Picture the face of the target that the binder covers: mostly helical, with greasy and aromatic side chains set among polar and acidic ones, and a short stretch of loop at the edge. The target is an LpdD-like chaperone-like domain-containing protein from Bacillaceae, and the binder is a nanobody. Everything here, structures and effects alike, is what a structure prediction model expects, and real binding may differ.

The target sequence: MVKCEITRVGEDDLILVTGGTKPHIGAIVLCTWDGIQAHVVSHGLPHHKEEKLYIELAQLWCTTFKKNVVLTGGIHIDNATKEDIEMLVNKTWESFFLLMANNKVSIIK
The starting nanobody, our first baseline: DVQLVESGGGLVQPGGSLRLSCAASESKWVASYDAWYRQGPGEQRELVAVIHAHGVVYYADSVKGRFTISRDNAKNMVYLLMSNLRPEDTAVYYCNRQQAVPWGQGTQVTVSS

Predicted complex (target, then binder):
């Protein structure tokens, strides 16, 4: 199961993405909107591979809603097969798209 | 990286339909997600729809129920089927993979009587 949870920090967003059997912090991404484009800074923890996925999620949020966002969390399954990883990635995108759809107060000019 | 080419735009009456296509040049590269955006006159580019490689989709509220995004991974093609078109759908439509730059030239859709 993958959860995406959002907290407003003023006009900025903080998103926590967690899932798998042993969730913990595996990466953190800051994406800032400068009025024209998104700028990404990230850090992945050792032995955790969700940084690339989290960059994609944060960048999509930032460019869609034109808001600064911090996205963090972690997704982990011990002894995951290739099929397990693909399922977790799909569940992550499903949960994230639901979060985007429920973000009704965004202003896209 | 991969150049995306939009096509299928045109002039259509309100209530009409169009199917937009997005082709990667000769590459078989498969991205995590593809998206359609649009930009009307004097407006910022806005997200229309997103499709993840395994078929999970997102639609902007303004087009939900009228537009369908789809993807053919074998042909490296992304489509946007637009139905029940309205004048406010008039824009240049762009496809994009994972926010890659540069953006393509887009395809113009004009909905007018």
């Amino acid at each position: 199961m993958v959860k995406c949870e959002i907290t407003r920090v003023g006009e900025d967003d903080l998103i926590l993405v967690t899932g798998g059997t042993k969730p913990h912090i595996g990466a953190i991404v800051l994406c800032t909107w400068d009025g024209i484009q998104a700028h990404v800074v990230s850090h992945g923890l050792p032995h955790h591979k969700e940084e690339k996925l989290y960059i994609e999620l944060a960048q999509l949020w930032c460019t869609t809603f034109k808001k600064n966002v911090v996205l963090t969390g972690g997704i982990h399954i011990d002894n995951a097969t290739k099929e397990d990883i693909e399922m977790l990635v799909n569940k992550t995108w499903e949960s994230f798209f639901l979060l985007m759809a429920n973000n009704k107060v965004s202003i896209i000019k | 990286d991969v150049q995306l080419v939009e096509s299928g735009g045109g002039l259509v009456q309100p209530g009409g339909s169009l199917r937009l296509s997005c082709a990667a040049s000769e590459s078989k590269w498969v991205a995590s997600y593809d998206a359609w955006y649009r930009q009307g006159p004097g407006e910022q580019r806005e997200l229309v729809a997103v499709i993840h490689a395994h078929g999970v989709v997102y639609y902007a509220d303004s087009v939900k129920g009228r537009f369908t995004i789809s993807r053919d991974n074998a042909k490296n093609m992304v489509y946007l089927l637009m139905s029940n078109l309205r004048p406010e759908d008039t824009a240049v439509y762009y496809c994009n993979r994972q926010q890659a730059v540069p953006w393509g030239q887009g395809t113009q859709v004009t909905v007018s009587s």

Numbering simply runs along each chain. On the target, Leu60, Trp93, Phe97, Met100 and Ala101 supply much of the nonpolar surface, Glu56, Glu86 and Glu94 the acidic groups, and Ile36 and Gln37 part of the loop edge. The binder reaches them with its three CDR loops and some framework residues. Each mutant is compared with the baseline of the moment.

The first mutant puts glycine in place of Tyr58, a CDR2 residue that lies against the target's Phe97, Met100 and Ala101. The substitution is predicted to be strongly deleterious, and the baseline stands. The model finds no placement it trusts, so there are no new contacts to read. Probably the nonpolar patch misses a side chain that glycine cannot supply.

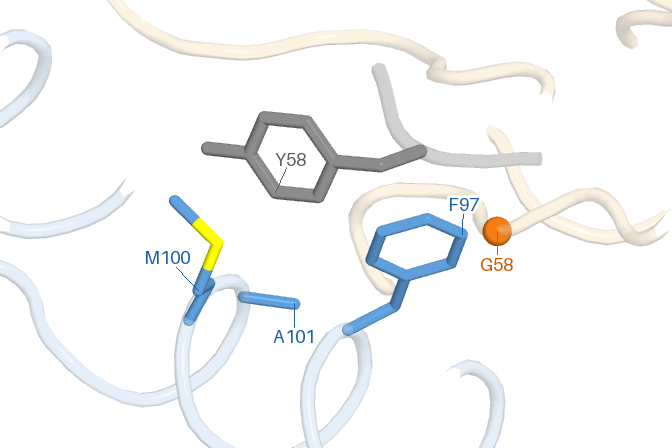
Glycine in place of Tyr58, with the old side chain gray, the new residue orange, and the target's Phe97, Met100 and Ala101 blue. These views use one predicted model apiece and draw its polar contacts as dashes; only those that persist from model to model count as bonds in the text.

Next, still in CDR2, phenylalanine in place of Val50, which touches the target's Leu60 and Phe97. A large predicted loss; the baseline is unchanged. Again the model commits to no binding pose. Phenylalanine is just as greasy as valine but much bulkier, so size is the likelier problem.

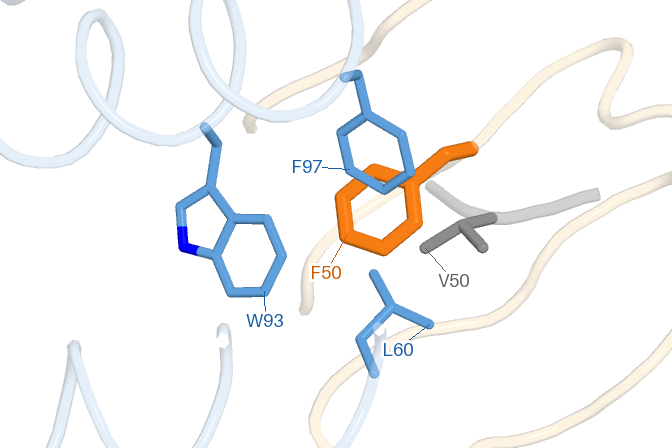
Phenylalanine in place of Val50, near the target's Leu60, Trp93 and Phe97.

We move to CDR1: aspartate in place of Tyr33, which rests on the target's Glu56, Leu60 and Trp93. This mutant is predicted to bind far more weakly, and we keep the baseline. No reliable pose emerges. Aspartate gives up the aromatic ring and brings a negative charge close to Glu56, which likely repels it.

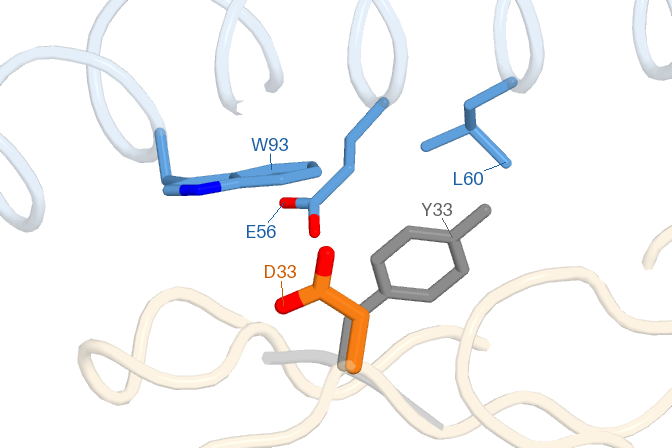
Aspartate in place of Tyr33, laid onto the earlier design's pose, near the target's Glu56, Leu60 and Trp93.

Now phenylalanine in place of His52 in CDR2. The histidine hydrogen-bonds to the target's Asn90 and Trp93 and also stacks its bulk against Trp93. By the score, the mutant is far inferior, so the baseline holds. The model loses confidence in where the binder sits. Phenylalanine keeps an aromatic ring but cannot make the side-chain hydrogen bonds, a plausible reason for the loss.

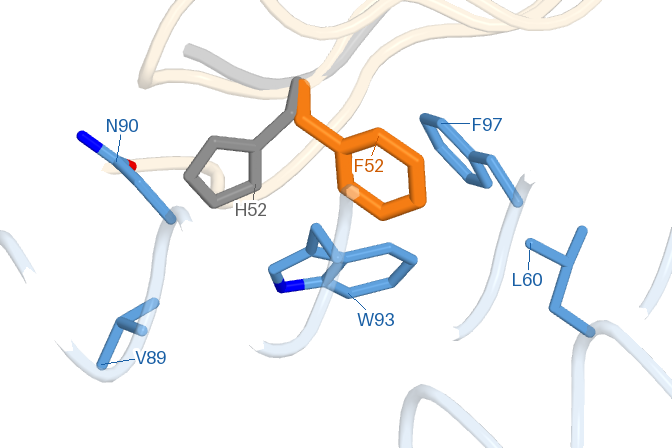
Phenylalanine in place of His52, laid onto the earlier design's pose, near the target's Leu60, Val89, Asn90, Trp93 and Phe97.

In CDR3, serine in place of Gln99, which contacts the target's Gln59 and Thr63 and hydrogen-bonds to Thr63. Predicted affinity increases, and serine is carried forward into the baseline. Ser99 keeps all those contacts and adds a hydrogen bond to the backbone of Gln59. Elsewhere, Tyr37 gains a hydrogen bond to Thr64, Val56 reaches Asn90 and Val101 reaches Gln37, while Gln44 lets go of Lys66 and Gln98 of Glu56. A small polar side chain seems to suit this spot.

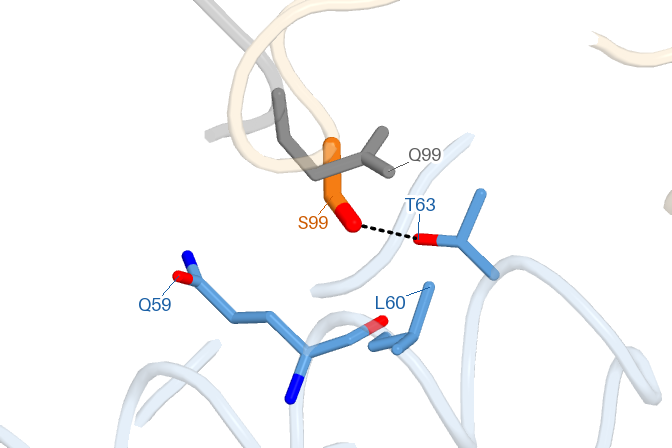
Serine in place of Gln99, near the target's Gln59, Leu60 and Thr63.

Two positions along, tyrosine in place of Val101, whose only contact is the target's Gln37. The mutant is superior by the score, and Tyr101 joins Ser99 in the baseline. The tyrosine covers Ile36 as well as Gln37. Tyr33 gains a hydrogen bond to the backbone of Glu56, though Ser99 loses its bond to Thr63. The larger aromatic side chain probably helps by covering more of the loop.

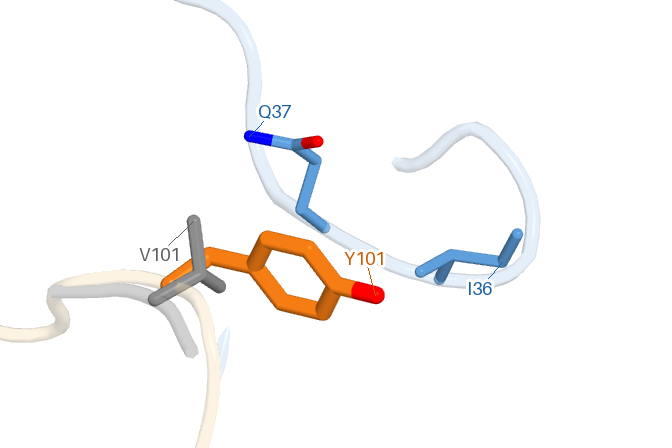
Tyrosine in place of Val101, near the target's Ile36 and Gln37.

With that baseline, we revisit glycine in place of Tyr58, which now touches the target's Phe97 and Ala101. There is a plain predicted loss, and the tyrosine stays. This time there is a pose to inspect: Gly58 only grazes Phe97. Val50 loses Leu60 and Tyr33 its hydrogen bond to Glu56, while Ser99 regains its bond to Thr63. The missing side chain remains the simplest explanation.

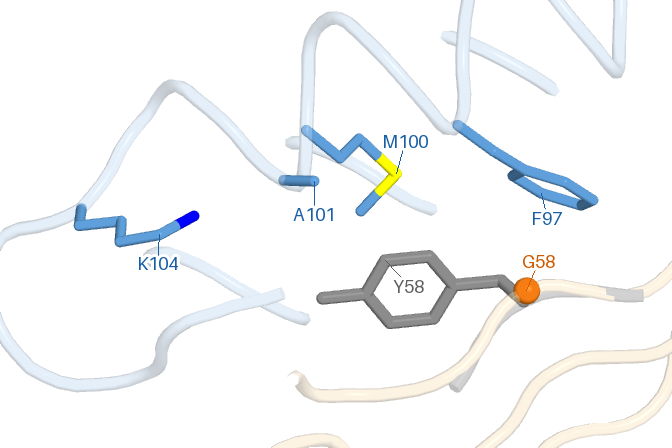
Glycine in place of Tyr58 in the updated baseline, near the target's Phe97, Met100, Ala101 and Lys104.

Back to CDR3, with threonine in place of Ser99, which sits against the target's Gln59 and Thr63. This substitution is predicted to be deleterious, though not drastically, and serine is retained. Thr99 has only a marginal contact with Gln59. Ser32 now touches Glu56, but Tyr33 loses its hydrogen bond there and Tyr101 leaves Ile36. Threonine also carries a hydroxyl, so its extra bulk may be what fits poorly.

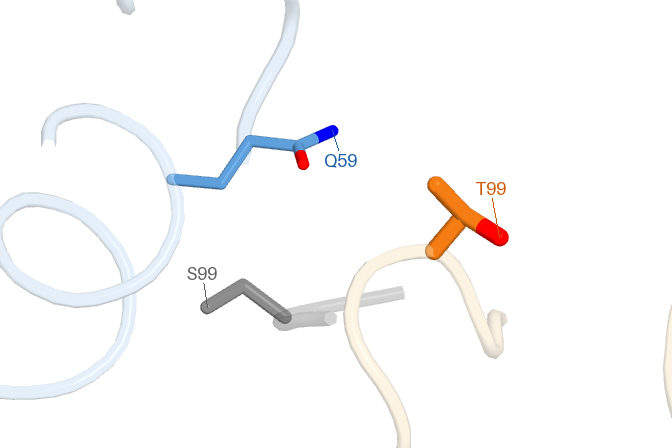
Threonine in place of Ser99, with the old binder laid onto the new pose, near the target's Gln59.

The next mutant has methionine in place of His52, which at this stage hydrogen-bonds to the target's Trp93 and packs against it. Predicted affinity decreases sharply, leaving the baseline alone. No dependable pose comes back. Like phenylalanine, methionine is nonpolar and cannot replace histidine's hydrogen bond, which may matter here.

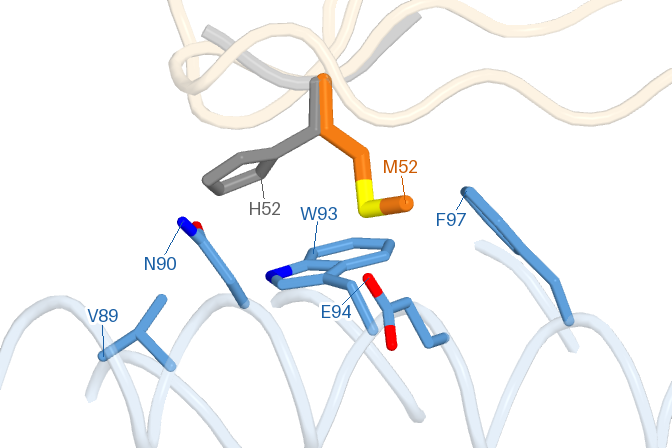
Methionine in place of His52, laid onto the earlier design's pose, near the target's Val89, Asn90, Trp93, Glu94 and Phe97.

Position 58 again, now lysine in place of Tyr58 and its contacts with the target's Phe97 and Ala101. The mutant is far inferior by the score, and tyrosine remains. Lys58 still meets Phe97 but not Ala101. Nearby contacts rearrange: Tyr33 hydrogen-bonds to the backbone of Leu60 instead of Glu56, His52 bonds to Glu56, Ser32 touches Glu56, and His54 loses both Glu86 and Asn90. A charged chain is probably a poor substitute for an aromatic ring on this nonpolar patch.

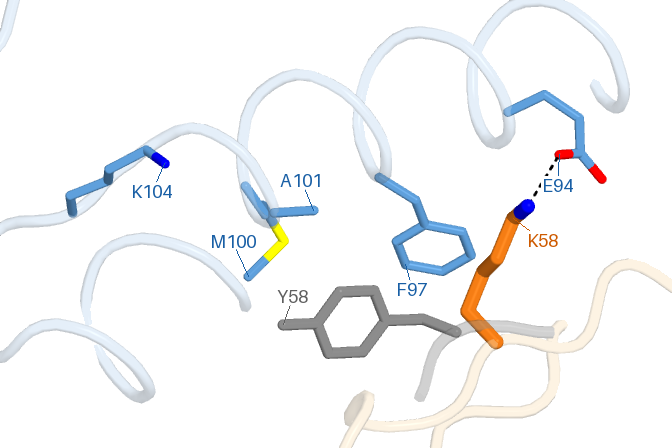
Lysine in place of Tyr58, near the target's Glu94, Phe97, Met100, Ala101 and Lys104.

What about glycine in place of Tyr101, the residue covering the target's Ile36 and Gln37? It is predicted to bind much more weakly, so Tyr101 stays. Gly101 has no lasting contact with the target. Tyr37 shifts from Thr64 to Thr63, Ser99 leaves Gln59, and Gln44 and the backbone of Arg45 pick up Lys66. Those framework contacts evidently don't make up for the lost side chain.

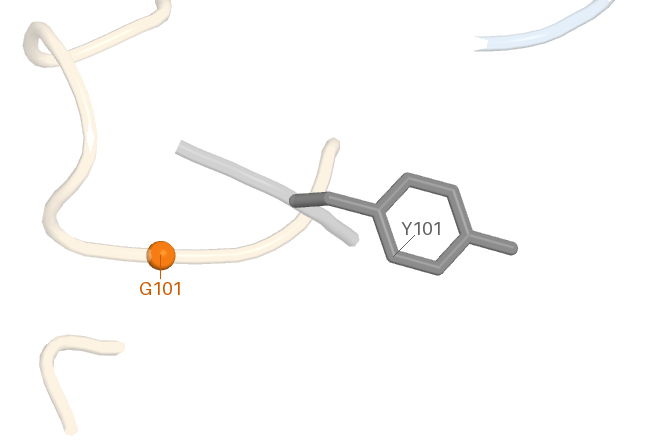
Glycine in place of Tyr101, with the old binder laid onto the new pose and no target residue close enough to be drawn.

In CDR2, isoleucine in place of Val56, which touches the target's Asn90, Trp93, Glu94 and Phe97. The model forecasts a predicted gain, and Ile56 enters the baseline beside Ser99 and Tyr101. Ile56 keeps Asn90, Glu94 and Phe97 but no longer registers against Trp93, while Tyr58 picks up Met100. The contact list alone doesn't settle the reason; slightly more nonpolar bulk may help.

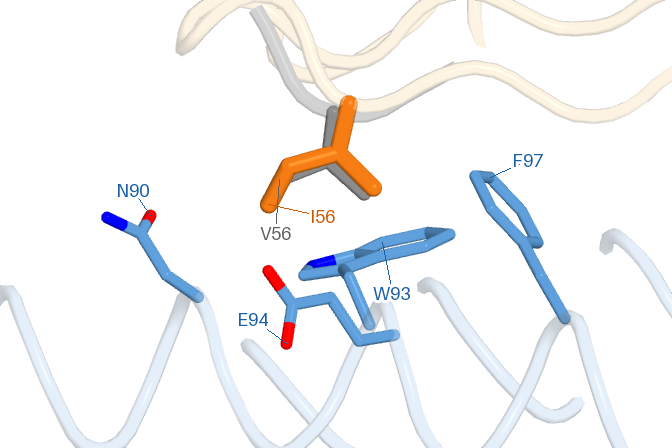
Isoleucine in place of Val56, near the target's Asn90, Trp93, Glu94 and Phe97.

Against this baseline, glycine in place of Tyr58 comes up once more, with the tyrosine touching the target's Phe97, Met100 and Ala101. The predicted loss is large, and the baseline keeps its tyrosine. Gly58 just brushes Phe97, and Val50 loses Leu60. As before, an empty place on the nonpolar patch is the likely cost.

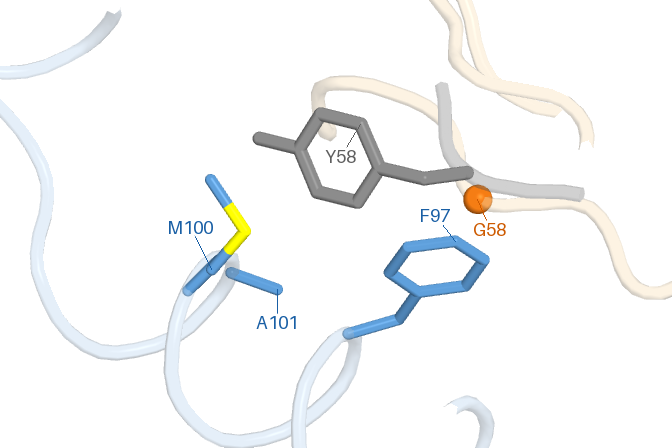
Glycine in place of Tyr58 alongside Ile56, near the target's Phe97, Met100 and Ala101.

Then methionine in place of Ser99, which hydrogen-bonds to the backbone of the target's Gln59 and packs on Gln59 and Thr63. This is predicted to be strongly deleterious, and serine holds its place. Met99 still lies on both residues, but the hydrogen bond is gone; Tyr58 loses Met100 and Tyr101 loses Ile36. A long nonpolar chain appears to be a poor match for this polar spot.

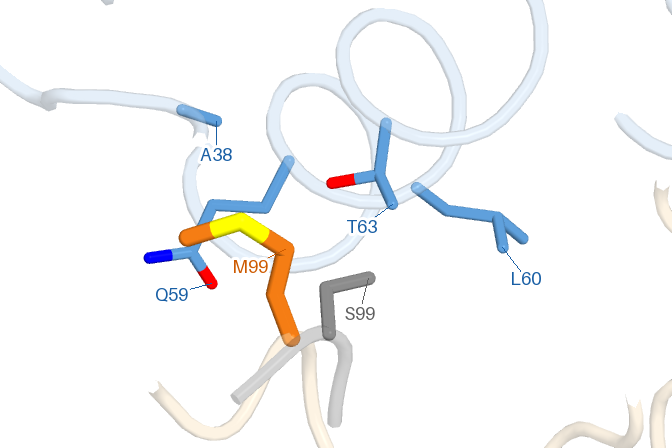
Methionine in place of Ser99, near the target's Ala38, Gln59, Leu60 and Thr63.

Methionine also goes in place of Val50, the residue against the target's Leu60 and Phe97. Predicted affinity falls steeply, so the baseline retains valine. The model offers no pose worth trusting. Methionine, like phenylalanine, is nonpolar but larger than valine, which again points to limited room.

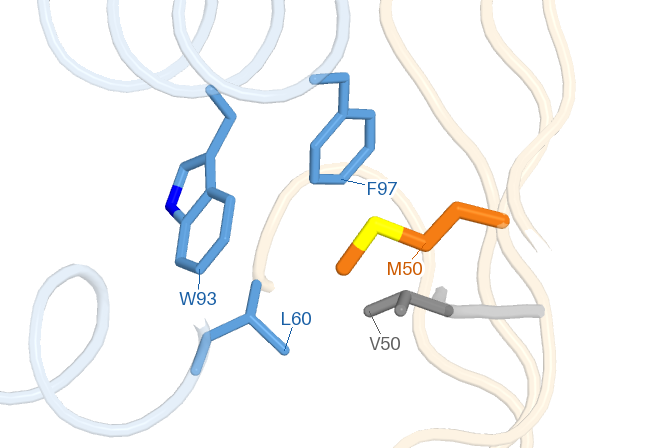
Methionine in place of Val50, near the target's Leu60, Trp93 and Phe97.

Here is arginine in place of Ile56, which lies on the target's Asn90, Glu94 and Phe97. By the score it is far inferior, and isoleucine stays. Arg56 has only faint contact with those three residues. Ser32 gains Glu56 and Ser99 a hydrogen bond to Thr63, but His54 loses its bond to Asn90 and Tyr58 its contact with Met100. Even with Glu94 nearby, a positive charge doesn't seem to repay the lost nonpolar contact.

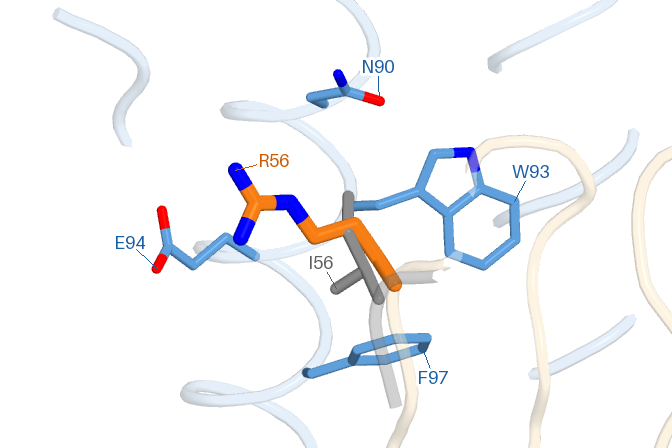
Arginine in place of Ile56, near the target's Asn90, Trp93, Glu94 and Phe97.

And leucine in place of Tyr101, which spans the target's Ile36 and Gln37. The predicted loss is large, and the baseline is not replaced. Leu101 touches Gln37 but not Ile36. Leucine is greasy enough, so what it probably lacks is the reach of tyrosine's larger aromatic side chain.

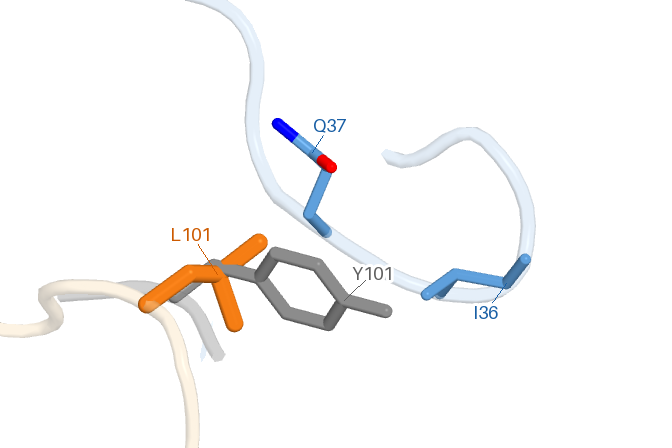
Leucine in place of Tyr101, near the target's Ile36 and Gln37.

That leaves the baseline with Ser99, Tyr101 and Ile56 as the best design overall, predicted to bind far more tightly than the starting nanobody.

The best design: DVQLVESGGGLVQPGGSLRLSCAASESKWVASYDAWYRQGPGEQRELVAVIHAHGIVYYADSVKGRFTISRDNAKNMVYLLMSNLRPEDTAVYYCNRQSAYPWGQGTQVTVSS

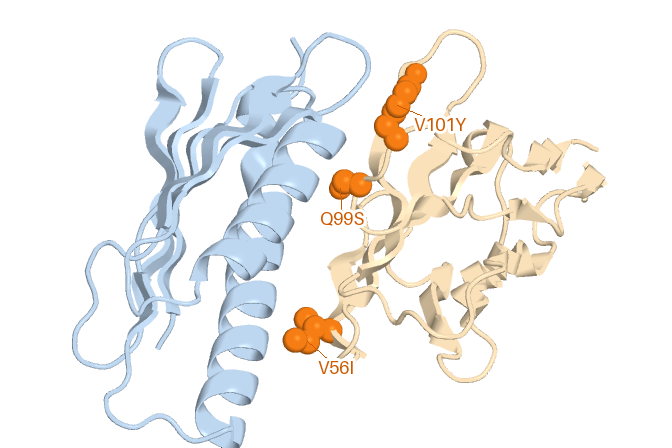
The whole complex, target pale blue and binder pale orange, with the side chains that differ from the start as orange spheres.

So what does this target want from a binder? The predictions favor a tyrosine at 58 over the Phe97, Met100 and Ala101 patch; neither glycine nor lysine replaces it. Beside it, position 56 favors a branched nonpolar residue, isoleucine over valine, and not arginine. Position 50 favors compact valine, with bulkier phenylalanine and methionine best avoided.

Around Trp93, histidine at 52 is favored over nonpolar replacements, and at 33 tyrosine over aspartate, whose charge would sit near Glu56. In CDR3, position 99 favors small, polar serine over glutamine, threonine or methionine, and position 101 favors tyrosine, which covers Ile36 and Gln37 better than valine, glycine or leucine.

Other contacts, such as Ser32 with Glu56, His54 with Glu86 and Asn90, and Leu47 with Thr64, appear in the best design's predicted interface, but no substitution tests them here. In short, the predictions favor keeping the aromatic and nonpolar contacts, respecting tight spots, and not putting charge where a greasy side chain is doing the work.